Designing a minibinder against a VRR-NUC domain-containing protein

The target is a VRR-NUC domain-containing protein: MATKEGRVQKYAKERFEALGGLVRKLSYEGRSGAPDLLVILPRGVIWFVEVKKDENTKPDPHQLREHERFRKRGANVFVVGSFKQVDKLIEHYYI

The starting binder is: MEEEEDEGFNVKMTVEQALEIISVVVEAKKDKEKGKKKAKKLAKKLKKPNFARMVIEFIKIFFQ

This is the structural model for those sequences.
């Protein structure tokens, strides 16, 4: 039985793959806070995507610190909690 | 049963390895050929087959 978060993750994976992308689920060795998804898309795009069960669920503080670390290094980090947010991410940032 | 998770979907890495991937992207945005070279060096450096395979596929897709 799929969780709400699992359904959002599956939808995201399918949408990114439909764009010709490679999607991998990340975890750190011996540490927490890794973004959920590494997304590699054509035209030189790489995203880290955190997946939540709904639009009102925020990343915890440890995840936020990791997102900031990645962004300071020039990475694109996004949070999605619904199918709509996945669609908007693609529309606004990938075209 | 397990339809959406195939072999290789889950990638375990260190924080340092994640930062190296970001470094490749930053370099590639400045200079495509230098970024590609850096990605290939990263792939050779990796000892985990699943992660090394991901970097090779990254090169293929990213530089389309």
């Amino acid at each position: 039985m799929a969780t709400k978060e699992g359904r959002v993750q599956k939808y995201a994976k399918e949408r990114f793959e439909a764009l010709g992308g490679l999607v991998r689920k990340l975890s750190y060795e011996g540490r927490s806070g890794a973004p959920d998804l590494l997304v590699i898309l054509p035209r030189g795009v790489i995203w880290f995507v955190e997946v939540k069960k709904d639009e009102n669920t925020k990343p915890d503080p440890h995840q936020l610190r990791e997102h900031e670390r990645f962004r300071k290094r020039g990475a694109n980090v996004f949070v999605v909690g619904s199918f709509k947010q996945v669609d908007k991410l693609i529309e606004h940032y990938y075209i | 049963m397990e339809e959406e998770e195939d072999e290789g979907f889950n990638v375990k890495m260190t924080v340092e390895q994640a930062l190296e991937i970001i470094s490749v992207v930053v370099e590639a945005k400045k200079d495509k050929e230098k970024g590609k070279k850096k990605a290939k060096k990263l792939a050779k450096k990796l000892k985990k087959p699943n992660f090394a395979r991901m970097v090779i596929e990254f090169i293929k897709i990213f530089f389309q």

All structures and changes in binding described here are computed predictions, and none has been measured.

What happens when the first round changes the binder from F to Q at position 9 and M to I at position 54? Predicted affinity decreases. In the parent sequence, binder F9 in helix 1 lies against target K13, V23, R24 and K25, while M54 in helix 4 meets target R24 and L38. Glutamine may cover the long lysine and arginine stems less well than a ring, but the variant has no reliable placement to confirm this.

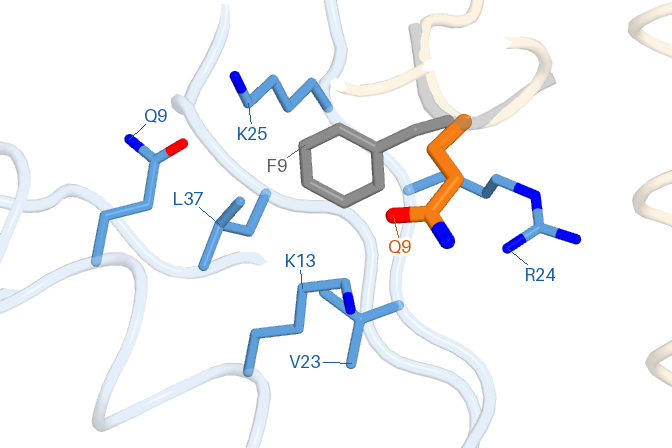
F to Q at position 9, with the old side chain gray, the new one orange, and target residues including K13, R24 and K25 blue. These views use one predicted model apiece and draw its polar contacts as dashes; the text follows the consensus of the predictions, so the two can differ.

How does the binder fare with K to Y at position 29, K to N at position 48 and I to F at position 61? The modelled interface deteriorates, and its geometry becomes uncertain. Asparagine lacks the charge for the salt bridge between binder K48 and target E29. Phenylalanine may also crowd target L22, I40, L41 and P42, where binder I61 sits.

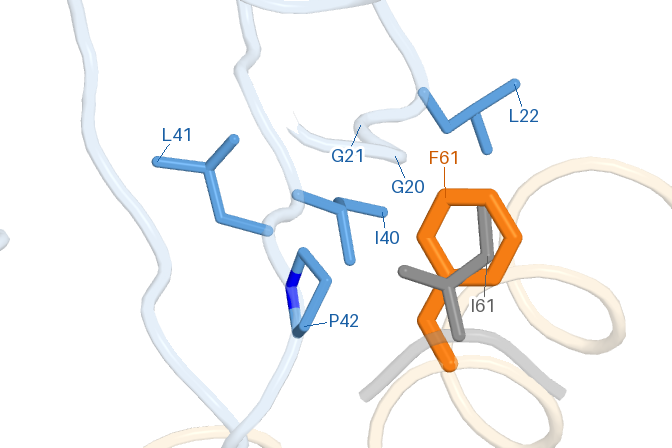
I to F at position 61, beside target L22, I40, L41 and P42.

What follows from F to G at position 9, I to K at position 21 and M to A at position 54? Predicted affinity falls sharply, with no dependable bound arrangement. Glycine and alanine remove most of the binder's side-chain surface at two sites touching target R24, and lysine could bring a charge near the nonpolar target L38 and I46.

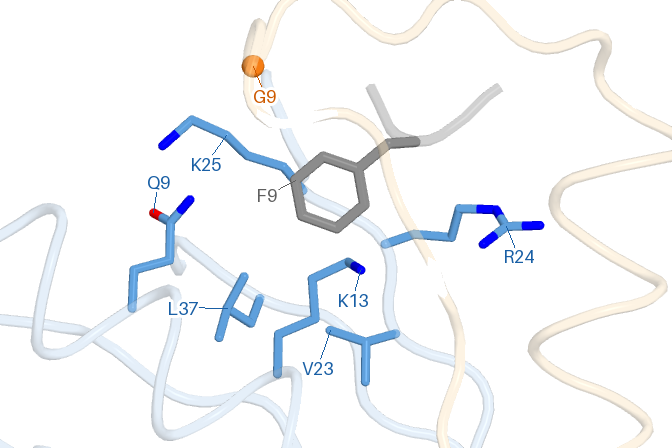
F to G at position 9, overlaid on the parent's pose near target K13, R24 and K25.

Suppose the substitutions are T to R at position 14, K to D at position 48 and F to W at position 62: what then? A weaker binder is expected. Position 48, in a loop, loses its salt bridge to target E29. Binder W62 still touches target G44 but gives up the backbone hydrogen bond to it and the packing against V45. Binder D6 also ends up near the like-charged target E17, so several causes are plausible.

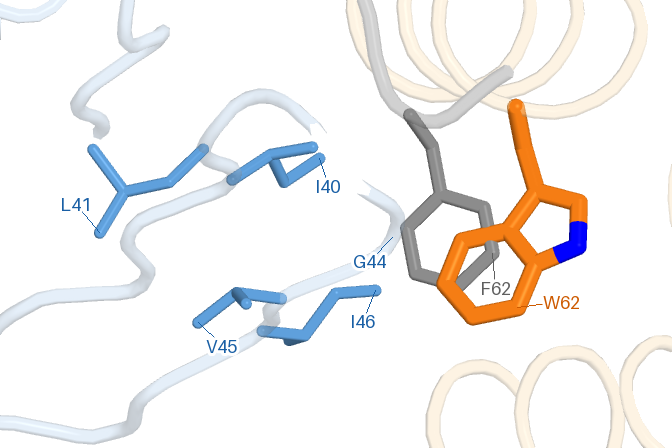
F to W at position 62, with target I40, G44, V45 and I46.

What is the effect of V to G at position 11, T to S at position 14 and I to Y at position 61? The modelled interface deteriorates greatly. Binder V11 belongs to a strand whose backbone hydrogen-bonds to target K25 and S27. Flexible glycine may loosen that pairing, and tyrosine may be too bulky at 61, though the variant's position is too uncertain to tell.

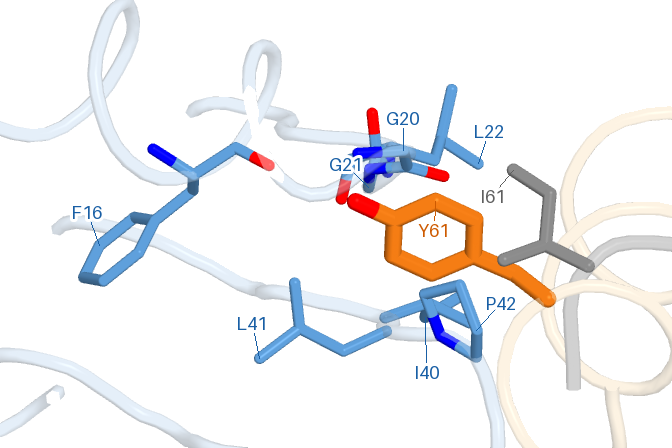
I to Y at position 61, overlaid on the parent's pose near target L22, I40 and P42.

Where do D to E at position 6, V to L at position 26 and I to V at position 61 lead? Predicted affinity increases, and this variant becomes the parent sequence. The longer binder L26 reaches target G74, while the smaller V61 keeps isoleucine's partners and adds target G21. Binder E6 has no stable partner. Elsewhere, binder F58 gains target L22 and R24, although K48 loses its salt bridge. Helices 2 and 4 may settle more snugly, but no single substitution can claim the gain.

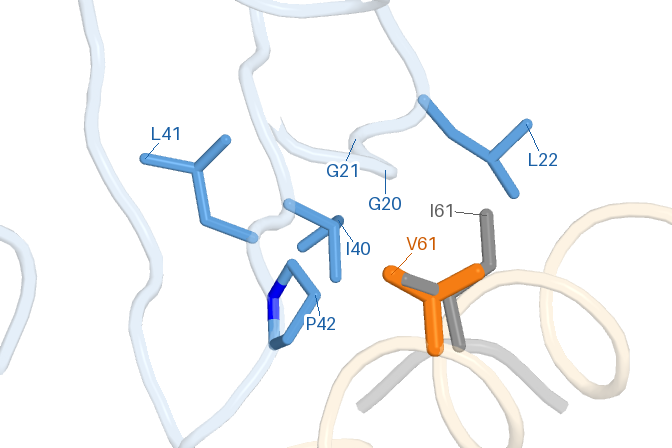
I to V at position 61, among target G21, L22, I40, L41 and P42.

What about F to L at position 9, L to A at position 26 and V to I at position 61? A much weaker binder is expected, and no clear docking emerges. The substitutions remove the binder's ring beside target K13 and K25, shorten the side chain that reached target G74, and restore the original residue at 61. Their effects cannot be separated.

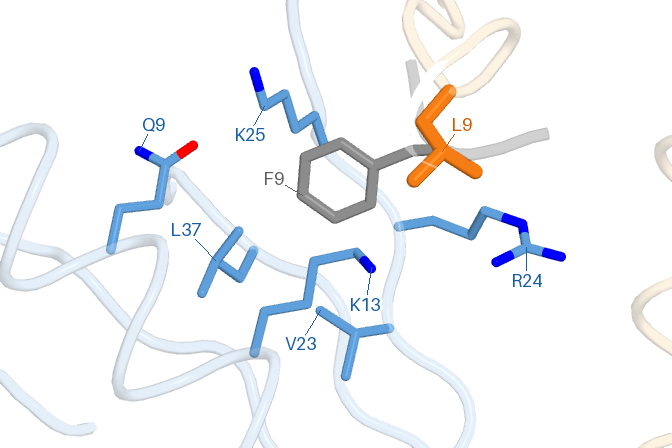
F to L at position 9, facing target K13, V23, R24 and K25.

How does the interface respond to V to I at position 11, M to I at position 54 and F to P at position 58? Predicted affinity drops steeply, leaving no trustworthy contacts to inspect. Proline is a natural suspect: it removes the binder ring that rests on target L22, R24, L38 and I40, and it cannot donate the backbone hydrogen bond that helix 4 would normally use.

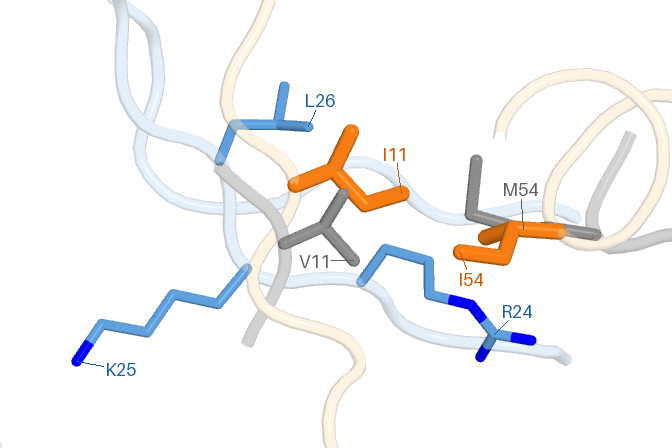
V to I at position 11 and M to I at position 54, with target R24, K25 and L26.

What comes of K to E at position 12 and M to F at position 13, both in the binder's strand? The modelled interface deteriorates badly, and the binder cannot be placed with confidence. Binder K12 lies against target E29, which glutamate might repel. Binder M13 touches target L26 and pairs with the backbone of S27 and E29, an arrangement a rigid ring might disturb.

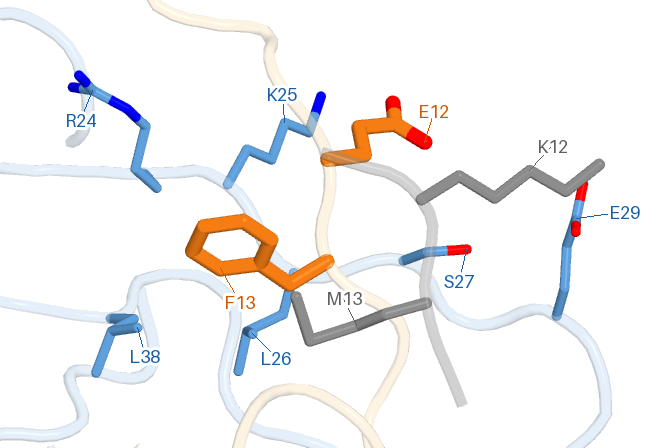
K to E at position 12 and M to F at position 13, near target L26, S27 and E29.

And if a round combines T to E at position 14, V to F at position 15 and E to M at position 57? Predicted affinity decreases greatly. Only the parent's contacts are reliable enough to offer clues: the variant adds an acid beside target E29, enlarges a residue lying against target Y28, R31 and F70, and removes the charge that pairs with target R24.

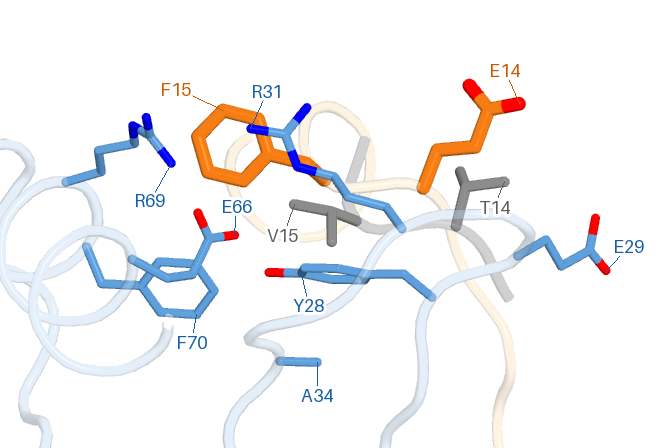
T to E at position 14 and V to F at position 15, near target Y28, E29, R31 and F70.

What results from G to E at position 8, E to Y at position 16 and I to F at position 22? This is expected to be a far weaker binder, with no settled orientation. Binder I22 in helix 2 nestles among target I46, F48, F70, R73 and A75, where phenylalanine may not fit. Tyrosine also cannot replace the salt bridge from binder E16 to target R69.

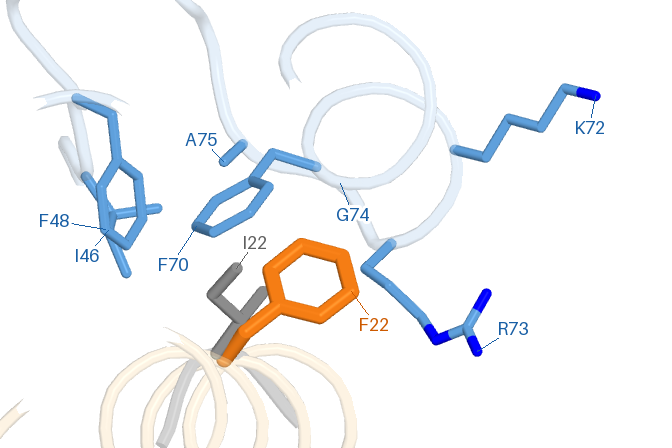
I to F at position 22, overlaid on the parent's pose near target F48, F70 and R73.

How do F to Y at position 9, V to P at position 15 and V to G at position 25 play out? The modelled interface improves, and all three enter the parent sequence. Binder Y9 preserves the ring's contacts. P15 keeps target Y28 and R31 but loses F70, and sits at the start of helix 2, where proline is usually tolerated. Position 25 has no lasting contact before or after. The gain may come from new packing of binder N10, M13 and I21 against target K25, Y28 and L38 respectively, though binder L26 and F58 lose contacts.

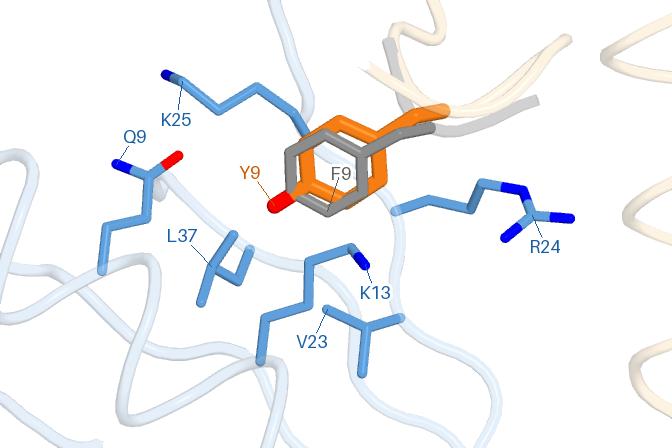
F to Y at position 9, alongside target K13, V23, R24 and K25.

What do Y to K at position 9 and N to D at position 10 do? Predicted affinity decreases markedly. Binder K9 retains the backbone hydrogen bond to target K25 but none of the ring's packing, while D10 still touches K25. Backbone pairing alone seems insufficient here, and lysine is probably a poor match for a positively charged patch.

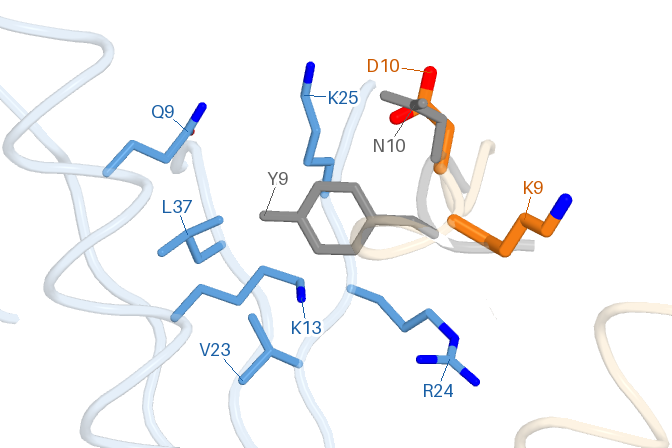
Y to K at position 9 and N to D at position 10, with target K13, R24 and K25.

What is predicted for K to Y at position 12, I to M at position 22 and K to Y at position 48? The modelled interface deteriorates severely. Binder M22 keeps target R73 and A75 but loses the aromatic F48 and F70. Binder Y48 trades the salt bridge with target E29 for a hydrogen bond and packing. The new contact between binder Y12 and target S27 apparently cannot compensate.

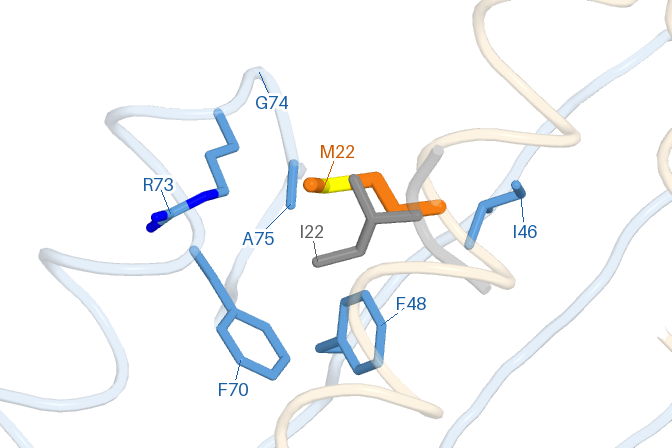
I to M at position 22, beside target F48, F70, R73 and A75.

Within helix 2, what is the effect of I to M at position 21 and L to V at position 26? A weaker binder is expected. Binder I21 rests against target L38, which the more flexible methionine only grazes. Position 26 remains marginal either way, so looser packing at 21 is a plausible cause. Binder M13 also loses target Y28.

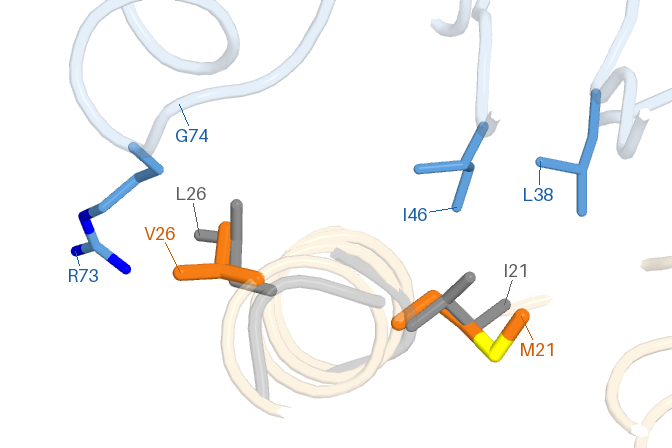
I to M at position 21 and L to V at position 26, with target L38, I46, R73 and G74.

What happens with Y to F at position 9 and K to L at position 48? Predicted affinity falls a long way. Binder F9 makes the same contacts as tyrosine, whereas L48 loses the salt bridge to target E29. That points toward position 48, but the binder's strand also loses packing against target K25 and Y28, and a role for the tyrosine hydroxyl cannot be excluded.

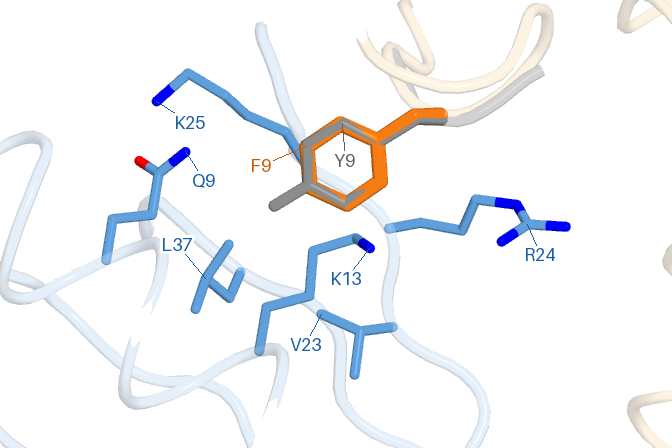
Y to F at position 9, near target K13, V23, R24 and K25.

How does a round with G to D at position 8 and V to I at position 11 turn out? A stronger binder is expected, and both substitutions are carried forward. Binder D8 keeps the backbone hydrogen bond to target R24, and I11 still lies against R24 while pairing with K25 and S27. Binder K12 gains target E29 and binder E6 is no longer near the like-charged target E17, although binder E57 loses its salt bridge to R24. Extra nonpolar surface or negative charge near R24 may help, but the contacts do not settle why.

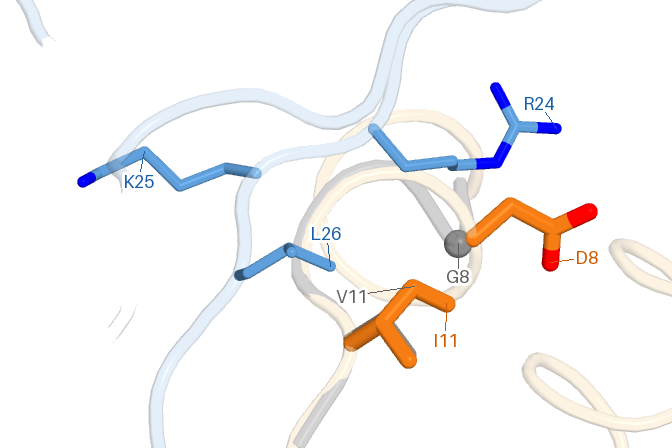
G to D at position 8 and V to I at position 11, with target R24, K25 and L26.

What follows from N to E at position 10 and M to L at position 54? The modelled interface deteriorates sharply. Binder L54 keeps target L38 but exchanges R24 for L22, and binder M13 loses target Y28. Meanwhile, binder E10 gains packing against target K25, and Y9 a hydrogen bond to target Q9. Unbranched methionine may suit position 54 better, but these mixed changes hardly explain so large a decline.

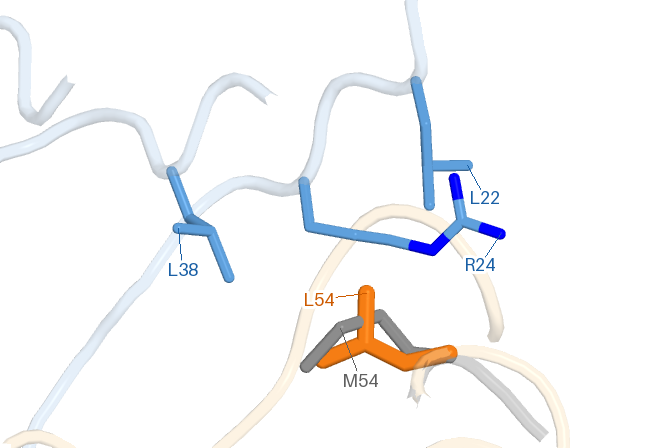
M to L at position 54, beside target L22, R24 and L38.

What comes of E to D at position 4, I to N at position 22 and L to S at position 46? Predicted affinity is essentially unchanged, and the parent sequence stays. Binder positions 4 and 46 make no persistent contact. N22 keeps target F48 and A75 and hydrogen-bonds to the backbone of R73, perhaps offsetting the lost packing against F70. Binder M13 again loses target Y28, so that loss alone is unlikely to explain the earlier declines.

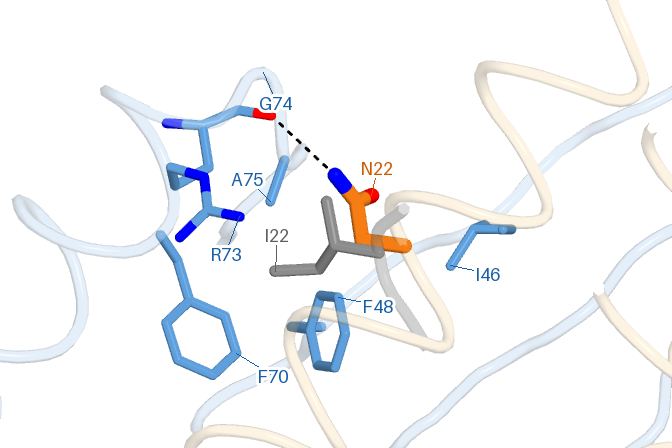
I to N at position 22, among target F48, F70, R73 and A75.

The best design overall comes from round 17 and is predicted to bind far more strongly than the start, through a confidently modelled interface. It carries E6, D8, Y9, I11, P15, G25, L26 and V61.

Its sequence is: MEEEEEEDYNIKMTPEQALEIISVGLEAKKDKEKGKKKAKKLAKKLKKPNFARMVIEFIKVFFQ

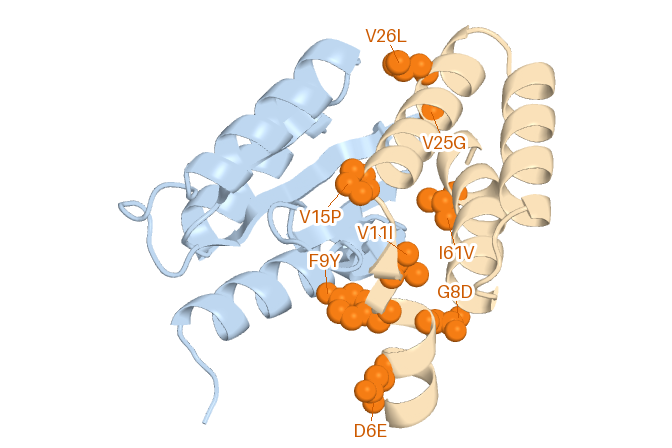
The final complex, with the target pale blue, the binder pale orange, and side chains that differ from the start as orange spheres.

What, then, does this target want? Since substitutions always came in groups, each preference is an inference. The predictions favor a binder strand paired with the backbone of target K25, S27 and E29, with an aromatic ring at binder position 9, a branched nonpolar residue at 11, and K12 and M13 retained. In helix 2 they favor a compact residue at 15, isoleucine at 21 against target L38, and a medium-sized side chain at 22 that reaches target F48, where asparagine appears tolerated. Further along the binder, they favor lysine at 48 near target E29, methionine at 54, phenylalanines at 58 and 62, and a small valine at 61 against target I40 to P42. They disfavor losing the ring at 9, glycine in the strand, proline within helix 4, acids near target E29, and bulky aromatics at binder positions 15, 22 and 61.